A loop phenylalanine, with leucines and a short polar stretch nearby, marks this site on a (2Fe-2S)-binding protein from Cyanophyceae. A 70-residue minibinder meets the site with two helices. All structures and binding effects described here are predicted by computation, and none has been measured at the bench.

Target sequence: MTHSSNSQSKPSHPSRRSLLRYMAGGSLGAIAMVFSRPQPAAAQDLEELCSTFPQNSRCLDYLPGVQALDAAGEAIAVDAFLPTTTPGIPQPVQGLPNVTYLVIQEGPAIAPYGLRPVCPHRGCAVIWQADQNRFACPCHGSKFDAQGRVLRGPARKPLPLVTVVERQNQIRLVDRAPSIDPR

Starting binder: NEEIERAERKFMRAANEEFLAEAKILEGIMKAAGASPQQELKVFKKVIKAVMARARERWKPIKKILEEQQ

A model of the two together, with the target as the first chain:
Amino acid sequence: MTHSSNSQSKPSHPSRRSLLRYMAGGSLGAIAMVFSRPQPAAAQDLEELCSTFPQNSRCLDYLPGVQALDAAGEAIAVDAFLPTTTPGIPQPVQGLPNVTYLVIQEGPAIAPYGLRPVCPHRGCAVIWQADQNRFACPCHGSKFDAQGRVLRGPARKPLPLVTVVERQNQIRLVDRAPSIDPR
Amino acid sequence: NEEIERAERKFMRAANEEFLAEAKILEGIMKAAGASPQQELKVFKKVIKAVMARARERWKPIKKILEEQQ
Repeated sequence: MTHSSNSQSKPSHPSRRSLLRYMAGGSLGAIAMVFSRPQPAAAQDLEELCSTFPQNSRCLDYLPGVQALDAAGEAIAVDAFLPTTTPGIPQPVQGLPNVTYLVIQEGPAIAPYGLRPVCPHRGCAVIWQADQNRFACPCHGSKFDAQGRVLRGPARKPLPLVTVVERQNQIRLVDRAPSIDPR
Repeated sequence: NEEIERAERKFMRAANEEFLAEAKILEGIMKAAGASPQQELKVFKKVIKAVMARARERWKPIKKILEEQQ
């Protein structure tokens, strides 16, 4: 006979009334409305939550998306990879259907976003020009900096983003832009 | 105007940090209330949308002041 000893539901716990009072006193009143609704039957797994909000506490041990691979197709270990990088020089990685450029910040550190090398003007592939420290679109001459911001038109938008999560010594690539553009 | 663009990026980055701090508090509350991952996802999509809308509204008068100082 199975014996459950989960005491979290038996001792005192936050009441729904206490939660509603807390939420109603601030800008987060939307929380109370969600809890007052019937519980939906369909559940989305951790993949969608952790791809959209990777810093959520449920996501600490979850690996969203796909693992970034080096040019030889080998898994990238962050602790071995970072010392080979230079801040301000984007790093091409495999894993998604097309190349992703990691953005390397001071530290060095991997930014929580990566660049799709696709010009937003007409969709041409952009090329990293190491000697000029910029991306260049060969189709109509657009230029972008190392973070994918427009330096020169005709493109009017920055390079598209993917979400990058560093976790368990891996670099995870999610083919979805971060919820807020962090550039 | 490069200075104003830098100020806007800094302002919006601070709004993102505010969202992350509020989200951390809400995670604890929702977990204690037994919320599912799907319920958290729905709430956080609404919260980030509201935070960004508030940030855009608060930025408008700041931008106007900065433009007048130009």

That phenylalanine is target F53, and binder residues F19, L41, F44, K45 and I48 gather around it. Binder E27 and E40 face the polar stretch, target N56 to R58, while binder N16, I48 and M52 lie against target I180. Every substitution is made in the binder and judged against the baseline, the best design so far.

Step 1, L41Q in helix 2, is expected to reduce affinity. The leucine rests against target E48, L49, T52 and F53, whereas the glutamine finds no lasting partner and the binder sits differently. A polar amide is probably a poor match for this largely nonpolar patch.

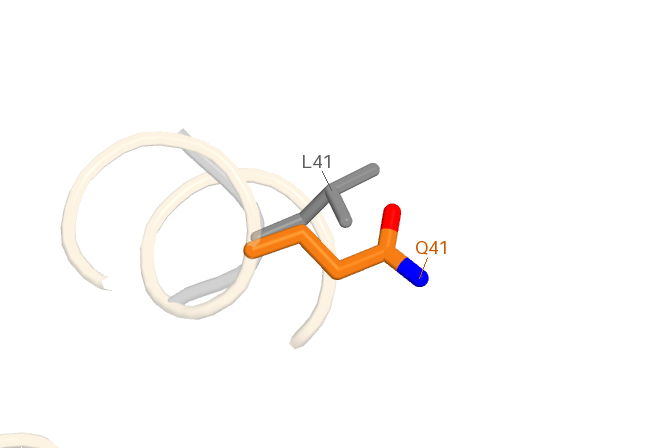
L41Q, with the old side chain gray and the new one orange; target residues, blue in close-ups, are too distant to be drawn here. Only one of the repeated predictions is pictured each time, with dashes for its possible hydrogen bonds; the discussion ignores those that don't recur across predictions.

With E22V/S36F in step 2, the design is far less likely to bind, by the model. Binder E22 has no stable target contact, and S36, in the connecting loop, only grazes target R58. The variant cannot be placed reliably, and the old contacts do not explain the loss.

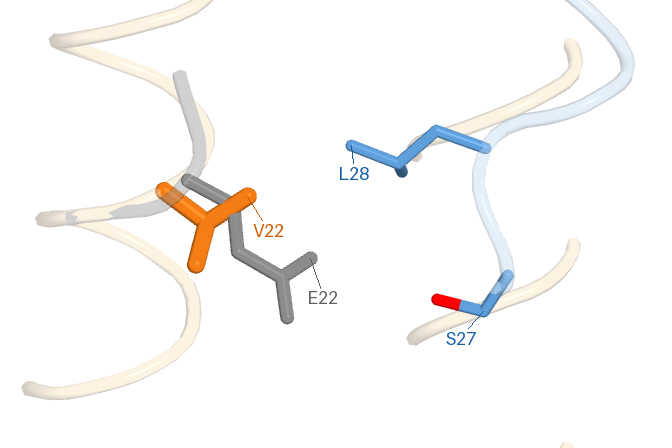
E22V overlaid on the earlier pose, with target S27 and L28.

Step 3 makes E27K in helix 1, and expected affinity falls. The glutamate lies against target N56 and S57, hydrogen bonding to the serine and its backbone. The lysine keeps none of this, and the binder adopts another pose. The likely cause is that lysine's side chain cannot accept hydrogen bonds as a carboxylate does.

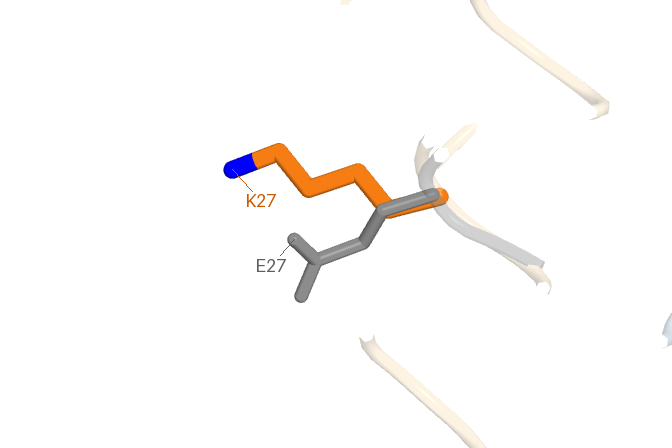
E27K with the old binder overlaid on the new pose and no target residue in drawing range.

Step 4, K31Q/L41F, is expected to enhance affinity. Where binder K31 has no regular partner, Q31 hydrogen bonds to target S57 and leans on target R58. Binder F41 meets the same target residues as the leucine, E48, L49, T52 and F53, and its larger ring may cover them more fully. Either substitution could account for the gain, and both enter the baseline.

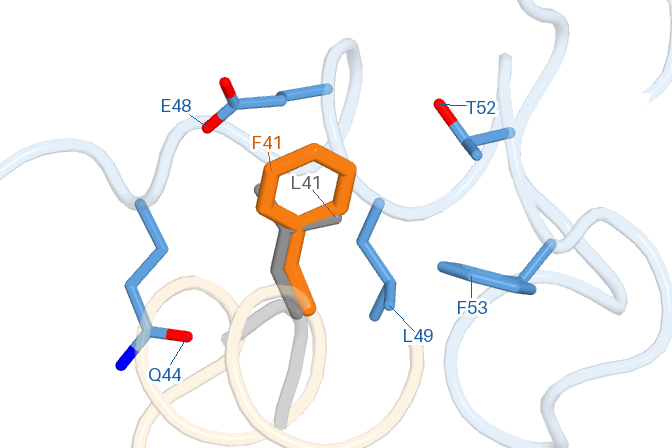
L41F among target Q44, E48, L49, T52 and F53.

In step 5, K24Y/P37L makes binding much less likely, by the model. Binder K24 only brushes target S57, while P37, at the start of helix 2, nestles against target Q44, L46 and R58. No dependable pose emerges for the variant, so the effects of the two substitutions cannot be traced or separated.

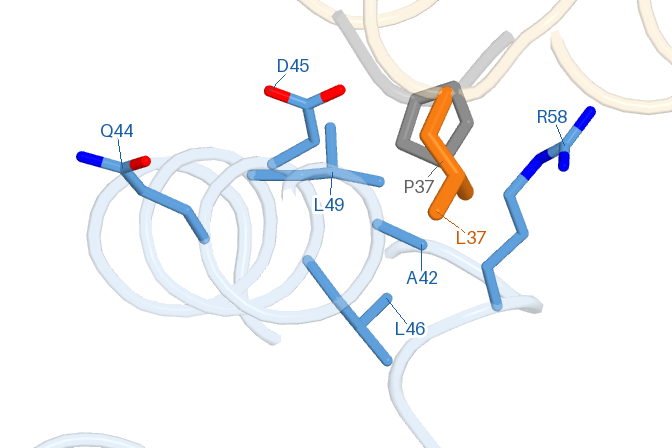
P37L beside target A42, Q44, D45, L46, L49 and R58.

Step 6 pairs Q38Y/F44I and is expected to reduce affinity sharply. Binder Q38 skims target Q44 and D45; the tyrosine settles against D45, as binder P37 now does too. Binder I44 still reaches target F53, but binder L20 loses target Q55. A beta-branched residue at 44 or a bulky ring at 38 may disturb how the helices sit, though the contacts do not settle which.

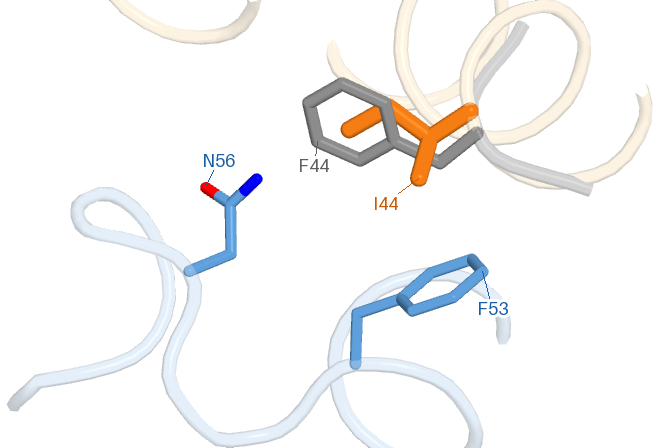
F44I with target F53 and N56, the old binder overlaid on the new pose.

P37I alone, in step 7, leaves expected affinity about the same. The isoleucine keeps proline's contacts with target L46 and R58 and exchanges target Q44 for D45 and L49. The pose shifts, and binder E40 no longer lies snugly against target R58, which may offset the added nonpolar contact. The baseline keeps its proline.

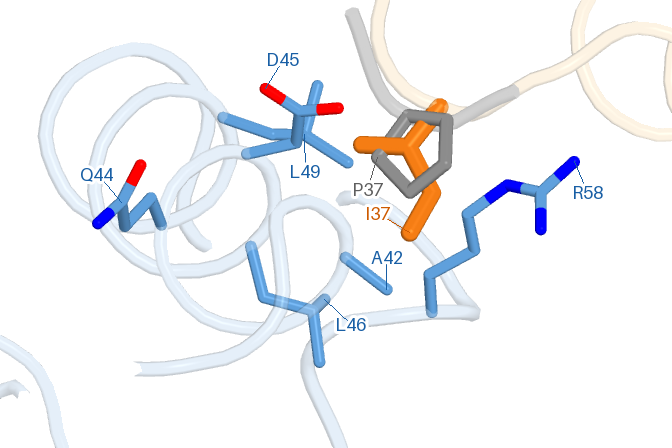
P37I beside target A42, Q44, D45, L46, L49 and R58.

Step 8 brings K24T/P37Q, and a large drop in affinity is expected. The baseline's light touch on target S57 and its proline contacts with target Q44, L46 and R58 give way to an uncertain placement. Glutamine may suit the surroundings of target L46 poorly, but binder K24 changes here as it does in step 5 and could matter in both.

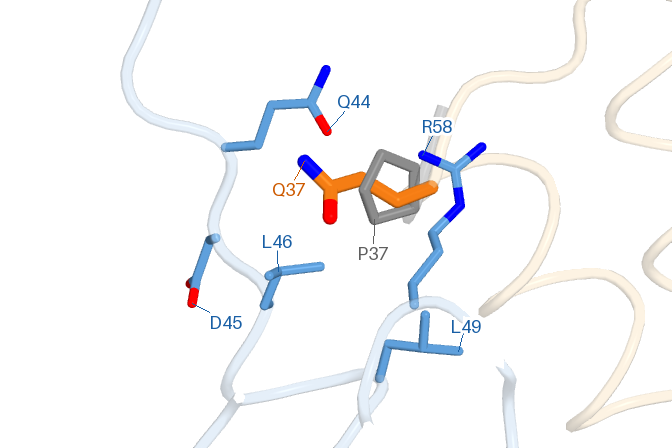
P37Q overlaid on the earlier pose, with target Q44, D45, L46, L49 and R58.

The step 9 variant, F19Y/E27D, is less likely to bind, by the model. Binder D27 preserves the glutamate's hydrogen bonds to target N56 and S57. Binder Y19, however, only grazes target F53 and I180, where the phenylalanine sits firmly against F53. The pose shifts, loosening binder E40 against target R58. The added hydroxyl, the shorter acid or both may be responsible.

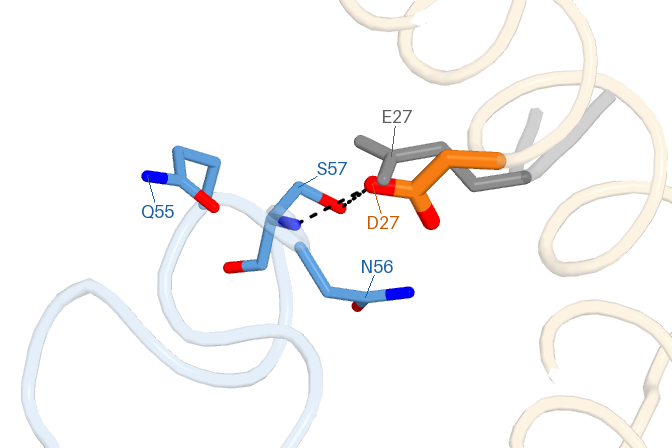
E27D facing target Q55, N56 and S57.

Step 10, R9W/E27H, is expected to reduce affinity greatly. Binder R9 lies near the like charge of target R149 but also rests on target R183, and binder E27 hydrogen bonds to target N56 and S57. The variant has no trustworthy pose. Harm from losing the carboxylate would agree with step 3, although the tryptophan may contribute.

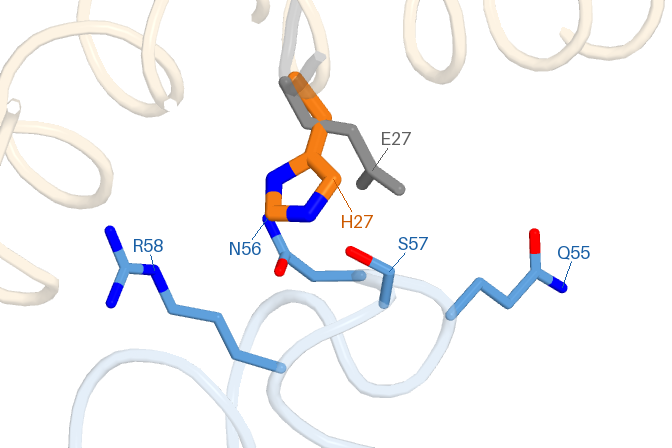
E27H overlaid on the earlier pose, with target Q55, N56, S57 and R58.

For N16F/E40Q in step 11, the model makes binding far less likely. In the baseline, binder N16 touches target I180, and binder E40 forms a hydrogen bond with target N56 and a salt bridge with target R58. The variant sits differently, with neither new residue holding the target. Neutralizing the acid is a plausible cause, as is the extra bulk at 16.

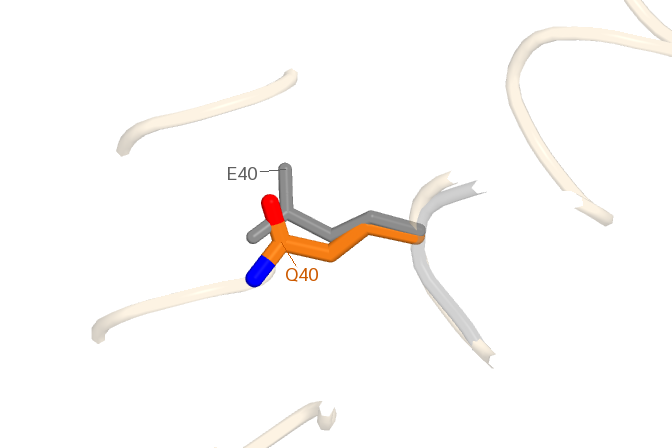
E40Q with the old binder overlaid on the new pose and no target residue in drawing range.

Step 12 makes E22I/F44L, which is expected to enhance affinity. Binder position 22 has no lasting target contact before or after, and L44 takes over the ring's contact with target F53. The pose shifts, bringing binder P37 against target D45 and easing binder E40 off target R58, though their salt bridge survives. Leucine may fit beside target F53 better than phenylalanine or isoleucine, or I22 may act within the binder. Both substitutions are carried forward.

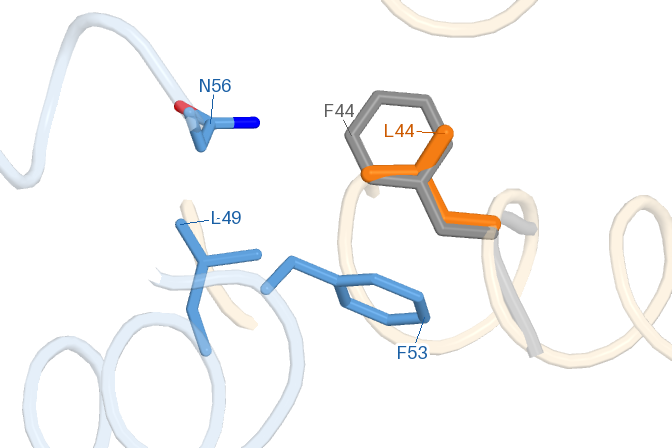
F44L with target L49, F53 and N56, the old binder overlaid on the new pose.

With F41E/K46A in step 13, expected affinity declines. Binder E41 still touches target E48, L49 and F53, but it loses target T52 and puts a negative charge beside E48. Binder I48 also slips off target F53. Since binder position 46 has no steady partner in either form, repulsion and lost nonpolar surface at 41 are the likelier explanation, in line with step 1.

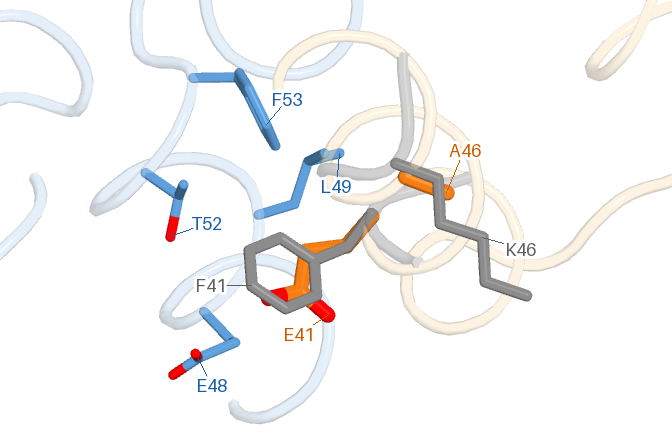
F41E/K46A, with target E48, L49, T52 and F53.

Step 14, E27K/E40D, is much less likely to bind, by the model. Both baseline glutamates hydrogen bond to target N56, with E27 also bonding to the target S57 backbone and E40 pairing with target R58. The variant cannot be positioned with confidence. E27K is already unfavorable alone in step 3, and shortening the other acid may compound it.

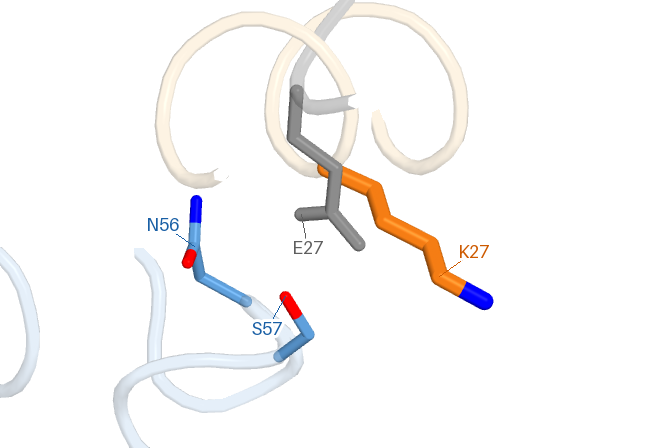
E27K overlaid on the earlier pose, with target N56 and S57.

Step 15 applies P37I to the current baseline, where it is expected to enhance affinity. The isoleucine retains proline's contacts with target D45, L46 and R58 and adds target L49, while binder R9 comes to rest against target R149. In step 7 this substitution costs the close fit of binder E40 against target R58. Here that fit is already gone, which may let the added contact count as a net gain. I37 joins the baseline.

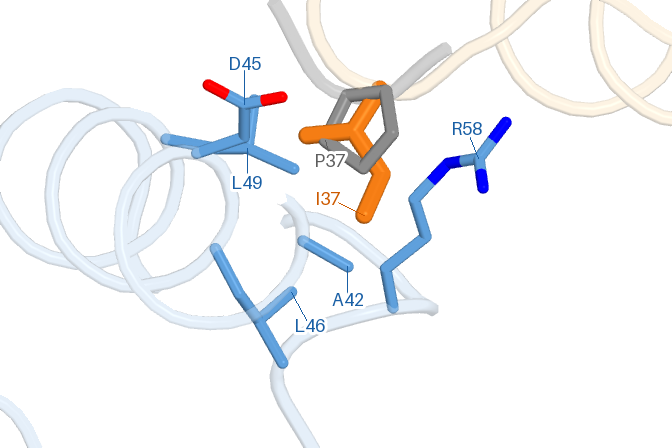
P37I beside target A42, D45, L46, L49 and R58.

In step 16, E40N/I48M is expected to reduce affinity substantially. Binder N40 keeps the hydrogen bond to target N56 but has no salt bridge to target R58. Binder E27 also loses its hydrogen bond to target N56, and binder Q31 its contact with target R58. Binder M48 retains target F53 and I180 and adds S179, so the weakened polar network seems the likelier cause, though neither substitution is tested alone.

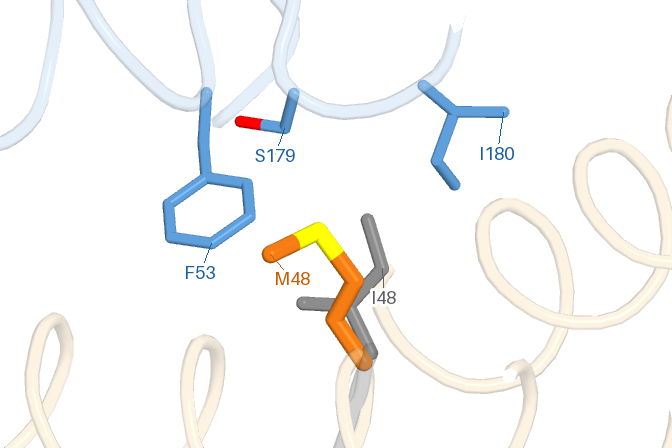
I48M with target F53, S179 and I180.

The best design overall is the step 15 variant, carrying E22I/K31Q/P37I/L41F/F44L. By the model, it is far more likely to bind than the start, and its interface is predicted with confidence.

Final binder: NEEIERAERKFMRAANEEFLAIAKILEGIMQAAGASIQQEFKVLKKVIKAVMARARERWKPIKKILEEQQ

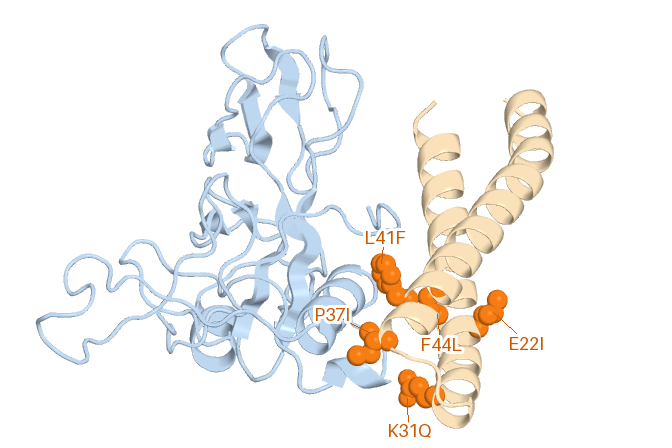
The whole final complex, with the target pale blue, the binder pale orange and side chains that differ from the start as orange spheres.

The predictions favor a nonpolar enclosure for target F53, built from binder F19, F41, L44 and I48, with I48 and M52 extending it over target I180. At binder position 37 they favor isoleucine reaching target L46 and L49, though its benefit appears only once E22I/F44L is present. For target N56, S57 and R58, they favor glutamates at binder positions 27 and 40, supported by glutamine at 31. The evidence for Q31, F41 and L44 comes from paired substitutions, so their individual shares remain open.

The predictions disfavor a polar or acidic side chain at binder position 41 and lysine at 27. Every variant that replaces either interface glutamate fares worse in the model, even with a similar side chain, as does every variant that replaces binder K24, although most of these carry a second substitution.